# Reshaping a minibinder for the Argonaute-2 PAZ domain

The target is the PAZ domain of Argonaute-2 from Drosophila melanogaster, a protein central to RNA interference. The site combines a mostly hydrophobic pocket, an aromatic rim and an N-terminal stretch where oily and charged side chains mix.

Target sequence: LERFSLKAKINNTTNLDYSRRFLEPFLRGINVVYTPPQSFQSAPRVYRVNGLSRAPASSETFEHDGKKVTIASYFHSRNYPLKFPQLHCLNVGSSIKSILLPIELCSIEE

The starting minibinder, 78 residues long: MSREERRRSIAEWLRRNGEEEVREMVKEGYSKKQFEDFAIAMIFLAILHFGINSKERLEELFEVTEEVFDELYRRASQ

Modelled complex:
Amino acid sequence: LERFSLKAKINNTTNLDYSRRFLEPFLRGINVVYTPPQSFQSAPRVYRVNGLSRAPASSETFEHDGKKVTIASYFHSRNYPLKFPQLHCLNVGSSIKSILLPIELCSIEE
Amino acid sequence: MSREERRRSIAEWLRRNGEEEVREMVKEGYSKKQFEDFAIAMIFLAILHFGINSKERLEELFEVTEEVFDELYRRASQ
Repeated sequence: LERFSLKAKINNTTNLDYSRRFLEPFLRGINVVYTPPQSFQSAPRVYRVNGLSRAPASSETFEHDGKKVTIASYFHSRNYPLKFPQLHCLNVGSSIKSILLPIELCSIEE
Repeated sequence: MSREERRRSIAEWLRRNGEEEVREMVKEGYSKKQFEDFAIAMIFLAILHFGINSKERLEELFEVTEEVFDELYRRASQ
């Protein structure tokens, strides 16, 4: 069999159906520290993870000021171009409110 | 932490958390795509566990993960 080549796969953003199956049970219920960019003037916060977003930050959208924007474009407009817009976001918060955070700004709480 | 120590720490963490699942996936006849998807899931977990936030550290994580998963797959396939 060919050697595994992960760099090309993750850089070209693929369907993560199999990864989601393994990953979401591990992620559900862990706590992460979200550290917003310093320019956001917001303190770090702890969130409980519910899973991964459906799409990478570069294509996952939300409504901001009545307009549909990607997570990556939102951060870019706030003067923090994401380093890894090709990675999926963490889905955090409660079952009532879904919040999407770029994984590059999160770490597991010690 | 030296580069060698960092890479060793990542590799040990990946082996500890991935070896049993890789063994079961080989036993069950999973495809190469399914193995790559599992390795990518482990990359996401490692990003969070090690707090990876730079291109250099992420590249290092990819390299170590490819090396470890090649090793785990070969061992499980014997």

The binder meets the site mainly through its second and third helices. Every structure and outcome here comes from computer prediction, with nothing measured in a lab. Each round alters the working design, meaning the best binder so far.

## The N-terminal stretch and its surroundings

The first round is K32D+L48M+S54N. Binder Lys32 forms a salt bridge with target Glu2, Leu48 nestles among target Leu90, Ile103, Cys106 and Ile108, and Ser54 grazes target Phe84. Does the trio raise predicted binding? It doesn't; binding is flat, and the starting design stays. Asp32 pairs with target Arg3 instead, while Met48 keeps leucine's neighbours and its backbone hydrogen bond to target Ile108, so the exchanges may be roughly even.

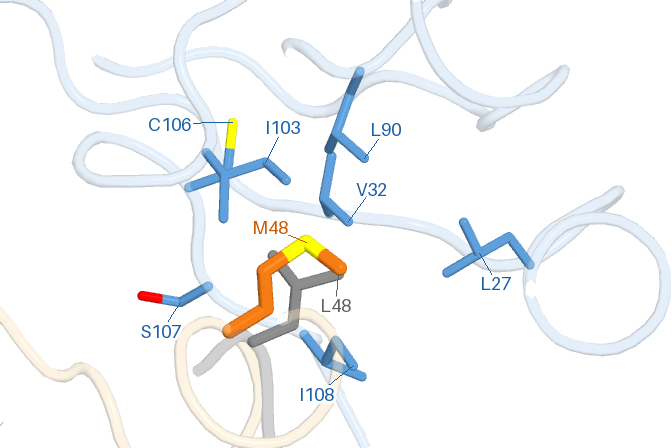
L48M, with the old side chain in gray, the new one in orange, and target residues including Leu90, Ile103 and Ile108 in blue. In every panel, a dashed line is a polar contact in that particular model; the text follows the consensus of the predictions, so the two can differ.

Binder Glu36, in helix 2, lies against target Phe4, Leu6 and Lys9. Would E36Q make a stronger or a weaker candidate? Neither; it is predicted to be equivalent and is set aside. The binder shifts, leaving Gln36 only brushing target Leu6 and Lys9, and new contacts with target Tyr18 may compensate.

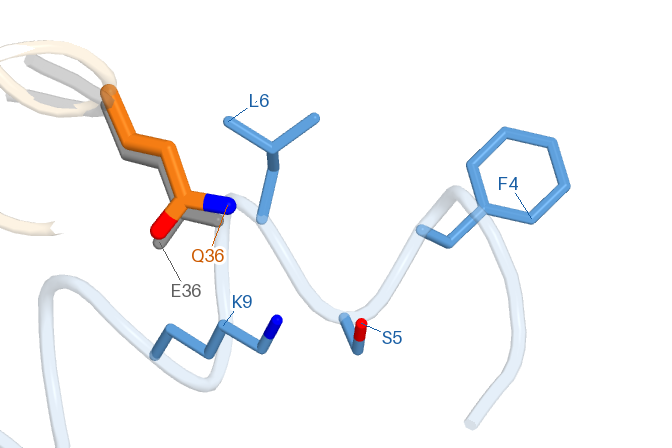
E36Q beside target Phe4, Leu6 and Lys9.

In helix 3, binder Asp70 makes a salt bridge to target Arg3 and a hydrogen bond to the backbone of target Phe4. Gain, loss or no change from D70E? A slight predicted gain, which is kept. Glu70 preserves both interactions, and its extra carbon seems to let it rest against those residues too.

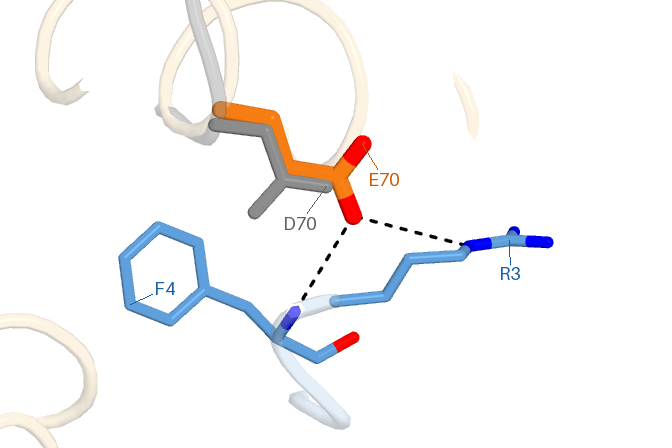
D70E with target Arg3 and Phe4.

Binder Lys32 and Phe35 both touch target Phe4, and the lysine hydrogen bonds to the backbone of target Arg3. True or false: K32S+F35V would cost some binding? False; predicted binding improves, and both changes carry forward. Ser32 hydrogen bonds to target Glu2, Val35 still reaches target Phe4, and binder Glu36 gains a salt bridge to target Lys9. Smaller side chains may seat the helix better, though neither change can be credited alone.

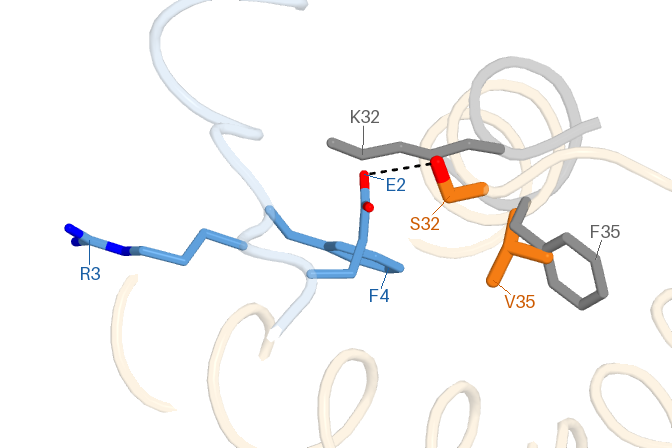
K32S+F35V near target Glu2, Arg3 and Phe4.

Binder Phe38 leans on target Phe22 at the aromatic rim. Is it true that F38M would outperform the working design? No, the two tie in the prediction, so phenylalanine stays. Met38 reaches target Tyr18 as well as Phe22, but the loss of salt bridges to target Lys9 may offset that.

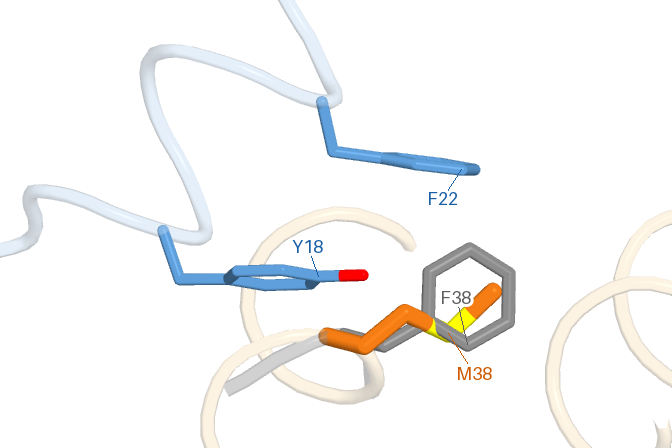
F38M with target Tyr18 and Phe22.

Near the end of helix 3, binder Arg74 touches target Leu1. Does R74H raise predicted binding? It does, slightly, and joins the working design. His74 touches the same leucine, so the contacts leave the gain unexplained.

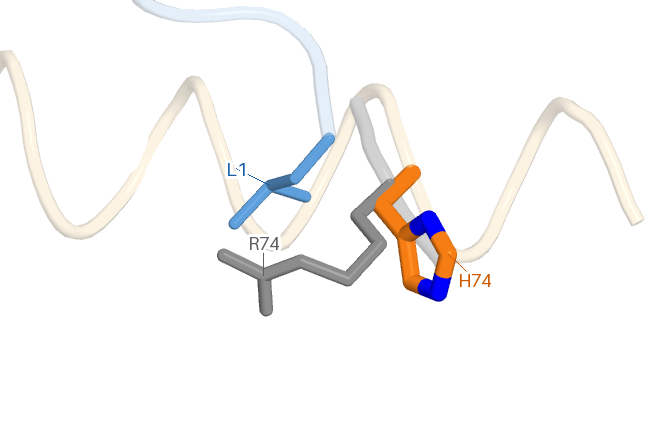
R74H beside target Leu1.

## Helix 2 and the pocket

Binder Glu36 now has its salt bridge to target Lys9 and a hydrogen bond to the backbone of target Ser5. Would E36Q be a stronger or a weaker candidate in this setting? Weaker, the prediction suggests, and it is dropped. Gln36 stays in contact but makes neither polar link. Glutamate probably has more to lose here than in the starting design, where it had formed neither.

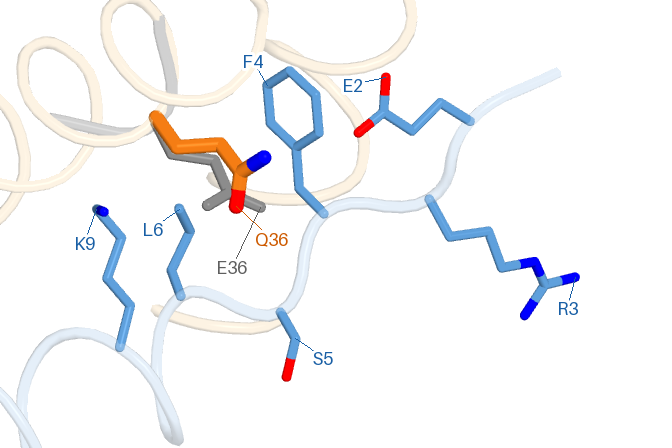
E36Q among target Phe4, Ser5, Leu6 and Lys9.

One turn along, binder Ile40 contacts target Leu6, Lys9 and Ser19. Does I40V bring a gain, a loss or no change? No predicted change, so Ile40 remains. Valine keeps those partners and meets target Ile10, suggesting that isoleucine's extra carbon is dispensable.

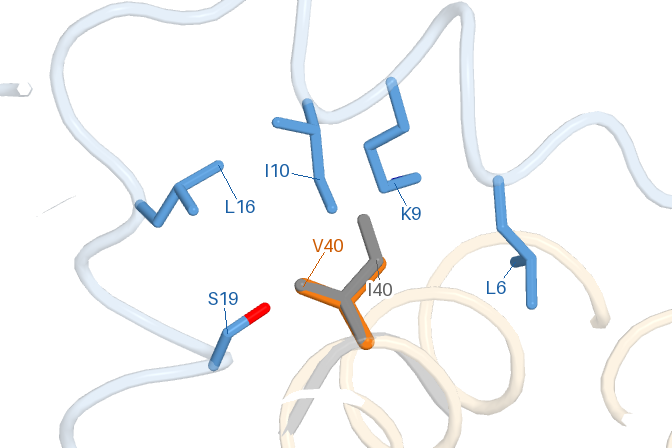
I40V with target Leu6, Lys9, Ile10 and Ser19.

E36Q+I40V+F44Y joins those two changes to one in the pocket, where binder Phe44 sits among target Ile10, Leu16, Leu23, Leu52, Leu87, His88 and Ile103. True or false: the combination costs binding? False; it gives a slight computed gain, and all three are adopted. Tyr44 retains most of the ring's contacts and adds hydrogen bonds to target His88, including its backbone. A hydroxyl with a partner inside an oily pocket is a plausible benefit, but F44Y is not tested alone.

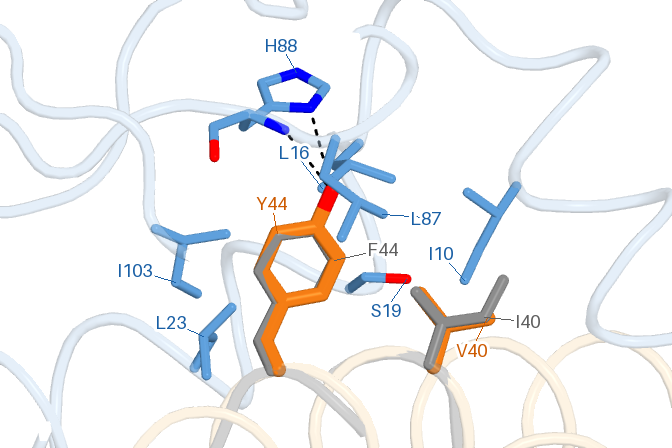
I40V+F44Y amid target Ile10, Leu23, Leu87, His88 and Ile103.

Binder Gln36 now rests against target Phe4, Leu6 and Lys9. Would the reversal, Q36E, outperform the working design? No, they are predicted to tie, and glutamine stays. Glu36 recovers its links to target Ser5 and Lys9, but binder Glu59 loses a salt bridge to target Lys7. The value of this charge seems to depend on its surroundings.

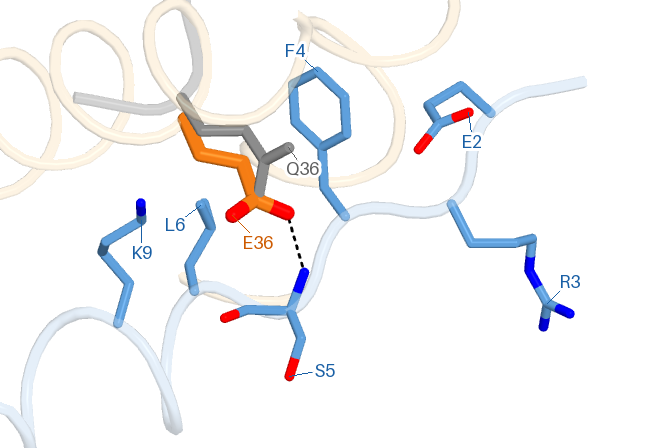
Q36E beside target Phe4, Ser5, Leu6 and Lys9.

## The binder's loop, the pocket and its rim

Binder Ser54, in the loop before helix 3, only skims target Lys83 and Phe84. Does S54L raise predicted binding? It doesn't; it lowers it, and serine stays. Leu54 makes equally faint contact, while binder Ile52 loses touch with target Phe84. Leucine may disturb the loop without finding anywhere to bury itself.

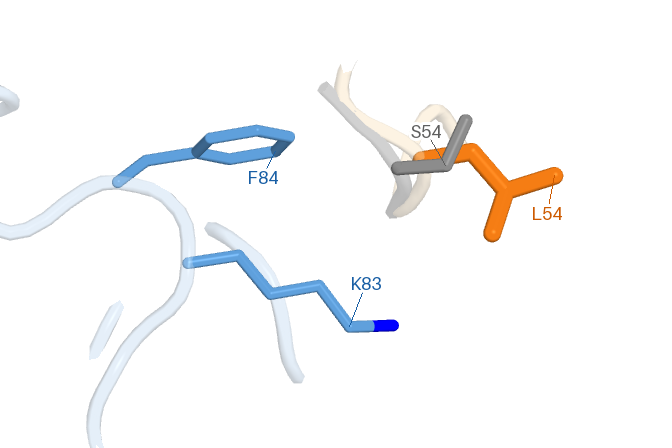
S54L near target Lys83 and Phe84.

Back in helix 2, binder Leu45 presses against target Leu23 and Phe26. Is L45I a stronger or a weaker candidate? Stronger, according to the prediction, and it is kept. Ile45 has the same partners, so the contacts offer no clear explanation, though its different branching may fit this surface better.

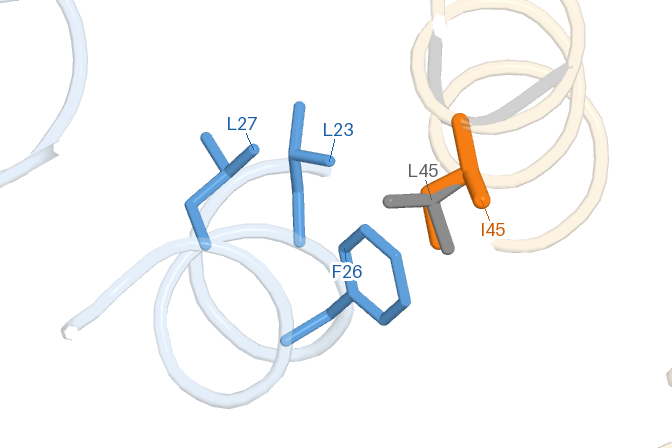
L45I with target Leu23, Phe26 and Leu27.

Binder Glu21, in helix 1, hardly reaches target Phe22. Gain, loss or no change from E21Q? No change is predicted, and it is passed over. Gln21 is just as peripheral, which probably explains why removing the charge matters little.

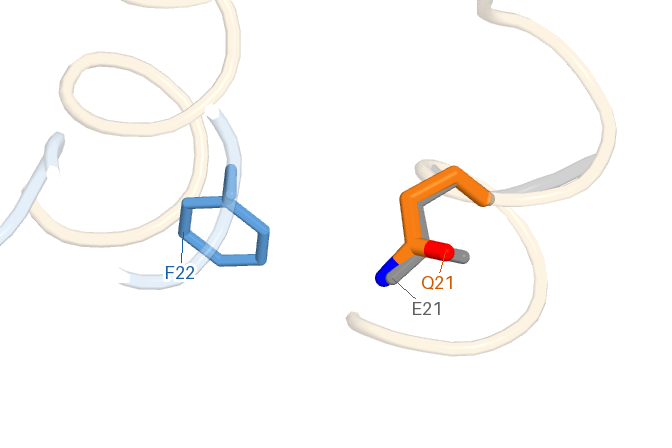
E21Q near target Phe22.

Next comes F38L+Y44I+F69L. Binder Phe38 touches target Phe22, Tyr44 fills the pocket, and Phe69 meets target Phe4. True or false: these changes would cost binding? True; predicted binding falls sharply, and the set is rejected. The binder shifts, and although Leu38 still meets target Phe22, Leu69 has no stable partner. Ile44 reaches only target Leu52 and Ile103, with no hydrogen bonds to target His88. An underfilled pocket is a likely contributor, but the three effects cannot be separated.

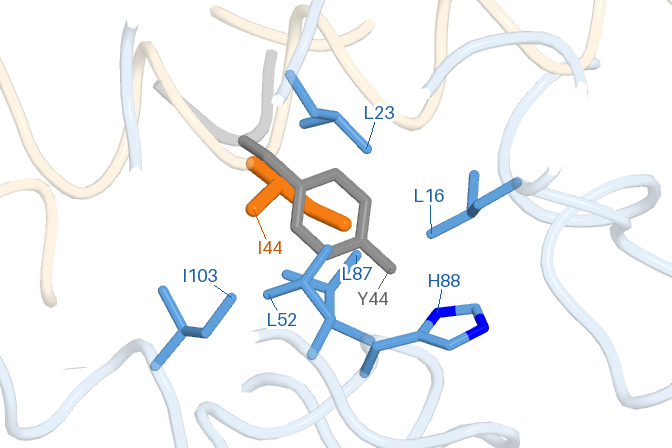
Y44I among target Leu16, Leu23, Leu52, Leu87, His88 and Ile103.

In the loop, binder Ile52 rests on target Phe84. Would I52Y outperform the working design? No, it is predicted to do slightly worse, so isoleucine stays. Tyr52 leaves that ring and merely brushes target Glu104, suggesting that the compact hydrophobic side chain fits better.

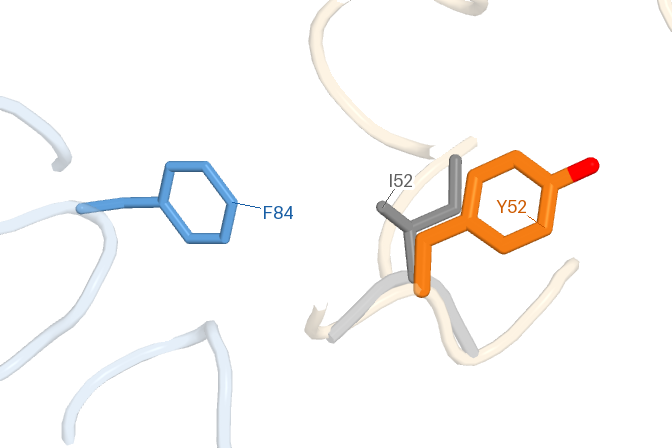
I52Y beside target Phe84.

## Helix 3 and the flanks of the site

Q36E+E59D+E66D alters three polar positions. Binder Gln36 touches target Phe4, Leu6 and Lys9, Glu59 pairs with target Lys7, and Glu66 hydrogen bonds to the backbone of target Leu6 and Lys7. Does the set raise predicted binding? It doesn't; binding is level, and none is kept. Glu36 gains a salt bridge to target Lys9 and Asp59 keeps the one to Lys7, but Asp66 loses its bond to that lysine's backbone. The new charge pair may balance the shorter reach of the aspartates.

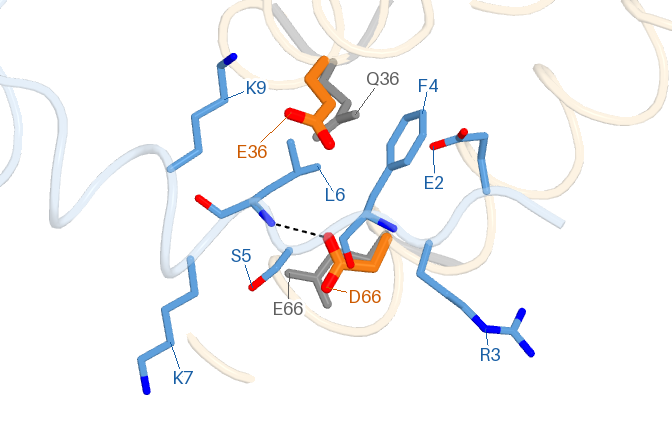
Q36E+E66D along target Phe4, Leu6, Lys7 and Lys9.

Q36Y+G51T+L58S spans both flanks. Binder Gln36 lies against target Phe4, Leu6 and Lys9, Gly51 grazes target Ser107, and Leu58 contacts target Phe84. Stronger candidate or weaker? Weaker in the prediction, so it is discarded. Thr51 gains a hydrogen bond to target Ser107 and Ser58 still touches target Phe84, but binder Tyr36 and Ala39 lose target Leu6. Added bulk, a stiffer loop or less hydrophobic cover could each be responsible.

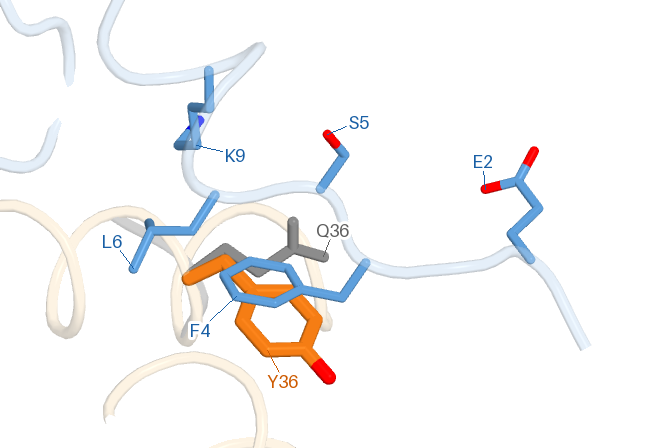
Q36Y with target Phe4, Leu6 and Lys9.

Binder His74 sits against target Leu1. Gain, loss or no change from H74I? No computed change, and histidine remains. Ile74 keeps the contact, so a more hydrophobic side chain appears to add nothing at this edge.

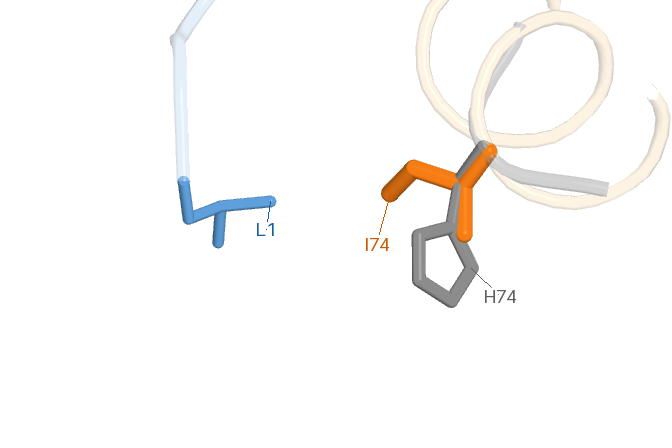
H74I beside target Leu1.

At the start of helix 3, binder Lys55 lies alongside target Lys83. True or false: K55T would cost some binding? False; predicted binding holds, though without a gain the change is not adopted. Thr55 only skims target Lys83 and Phe84, suggesting that the lysine's contact contributes little.

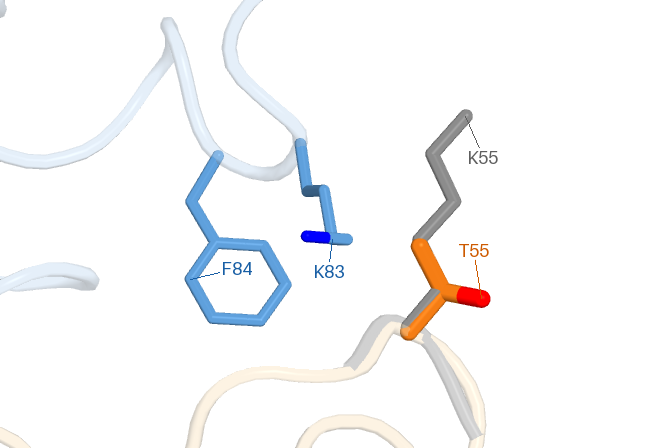
K55T near target Lys83 and Phe84.

## The whole interface

The best design carries K32S+F35V+E36Q+I40V+F44Y+L45I+D70E+R74H. It is predicted to bind far better than the start, with a confidently modelled interface.

Its sequence: MSREERRRSIAEWLRRNGEEEVREMVKEGYSSKQVQDFAVAMIYIAILHFGINSKERLEELFEVTEEVFEELYHRASQ

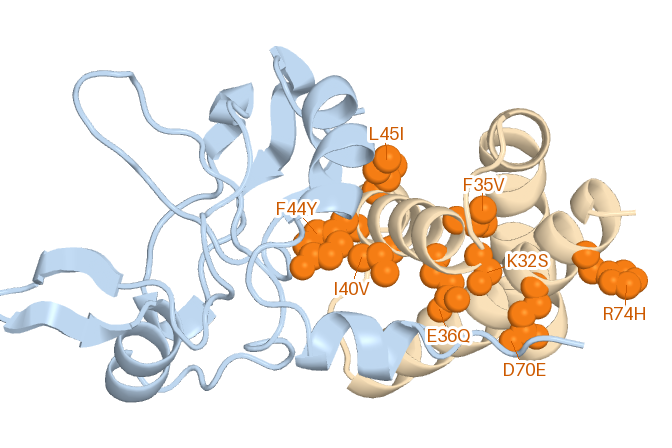
The final complex, with the target in pale blue, the binder in pale orange and side chains that differ from the start as orange spheres.

The predictions favor a binder whose helix 2 fills the hydrophobic pocket. At its centre is an aromatic ring at position 44, here a tyrosine that also hydrogen bonds to target His88. Isoleucine is preferred to leucine at 45, against target Leu23 and Phe26. Binder Leu48 adds hydrophobic contact and a backbone bond to target Ile108, while position 40 accepts valine or isoleucine and 38 accepts phenylalanine or methionine.

Along the target's N-terminal stretch, the models favor the small binder pair Ser32 and Val35, with slight preferences for glutamate over aspartate at 70 and histidine over arginine at 74. Binder Phe69 covers target Phe4, and acids at 59 and 66 engage target Lys7 and the nearby backbone. Position 36 takes glutamate or, depending on context, glutamine.

The predictions argue against replacing the binder's rings at 38, 44 and 69 together with aliphatic side chains, and against Q36Y+G51T+L58S as a set. They also disfavor enlarging the loop residues beside target Phe84 with leucine at 54 or, more mildly, tyrosine at 52.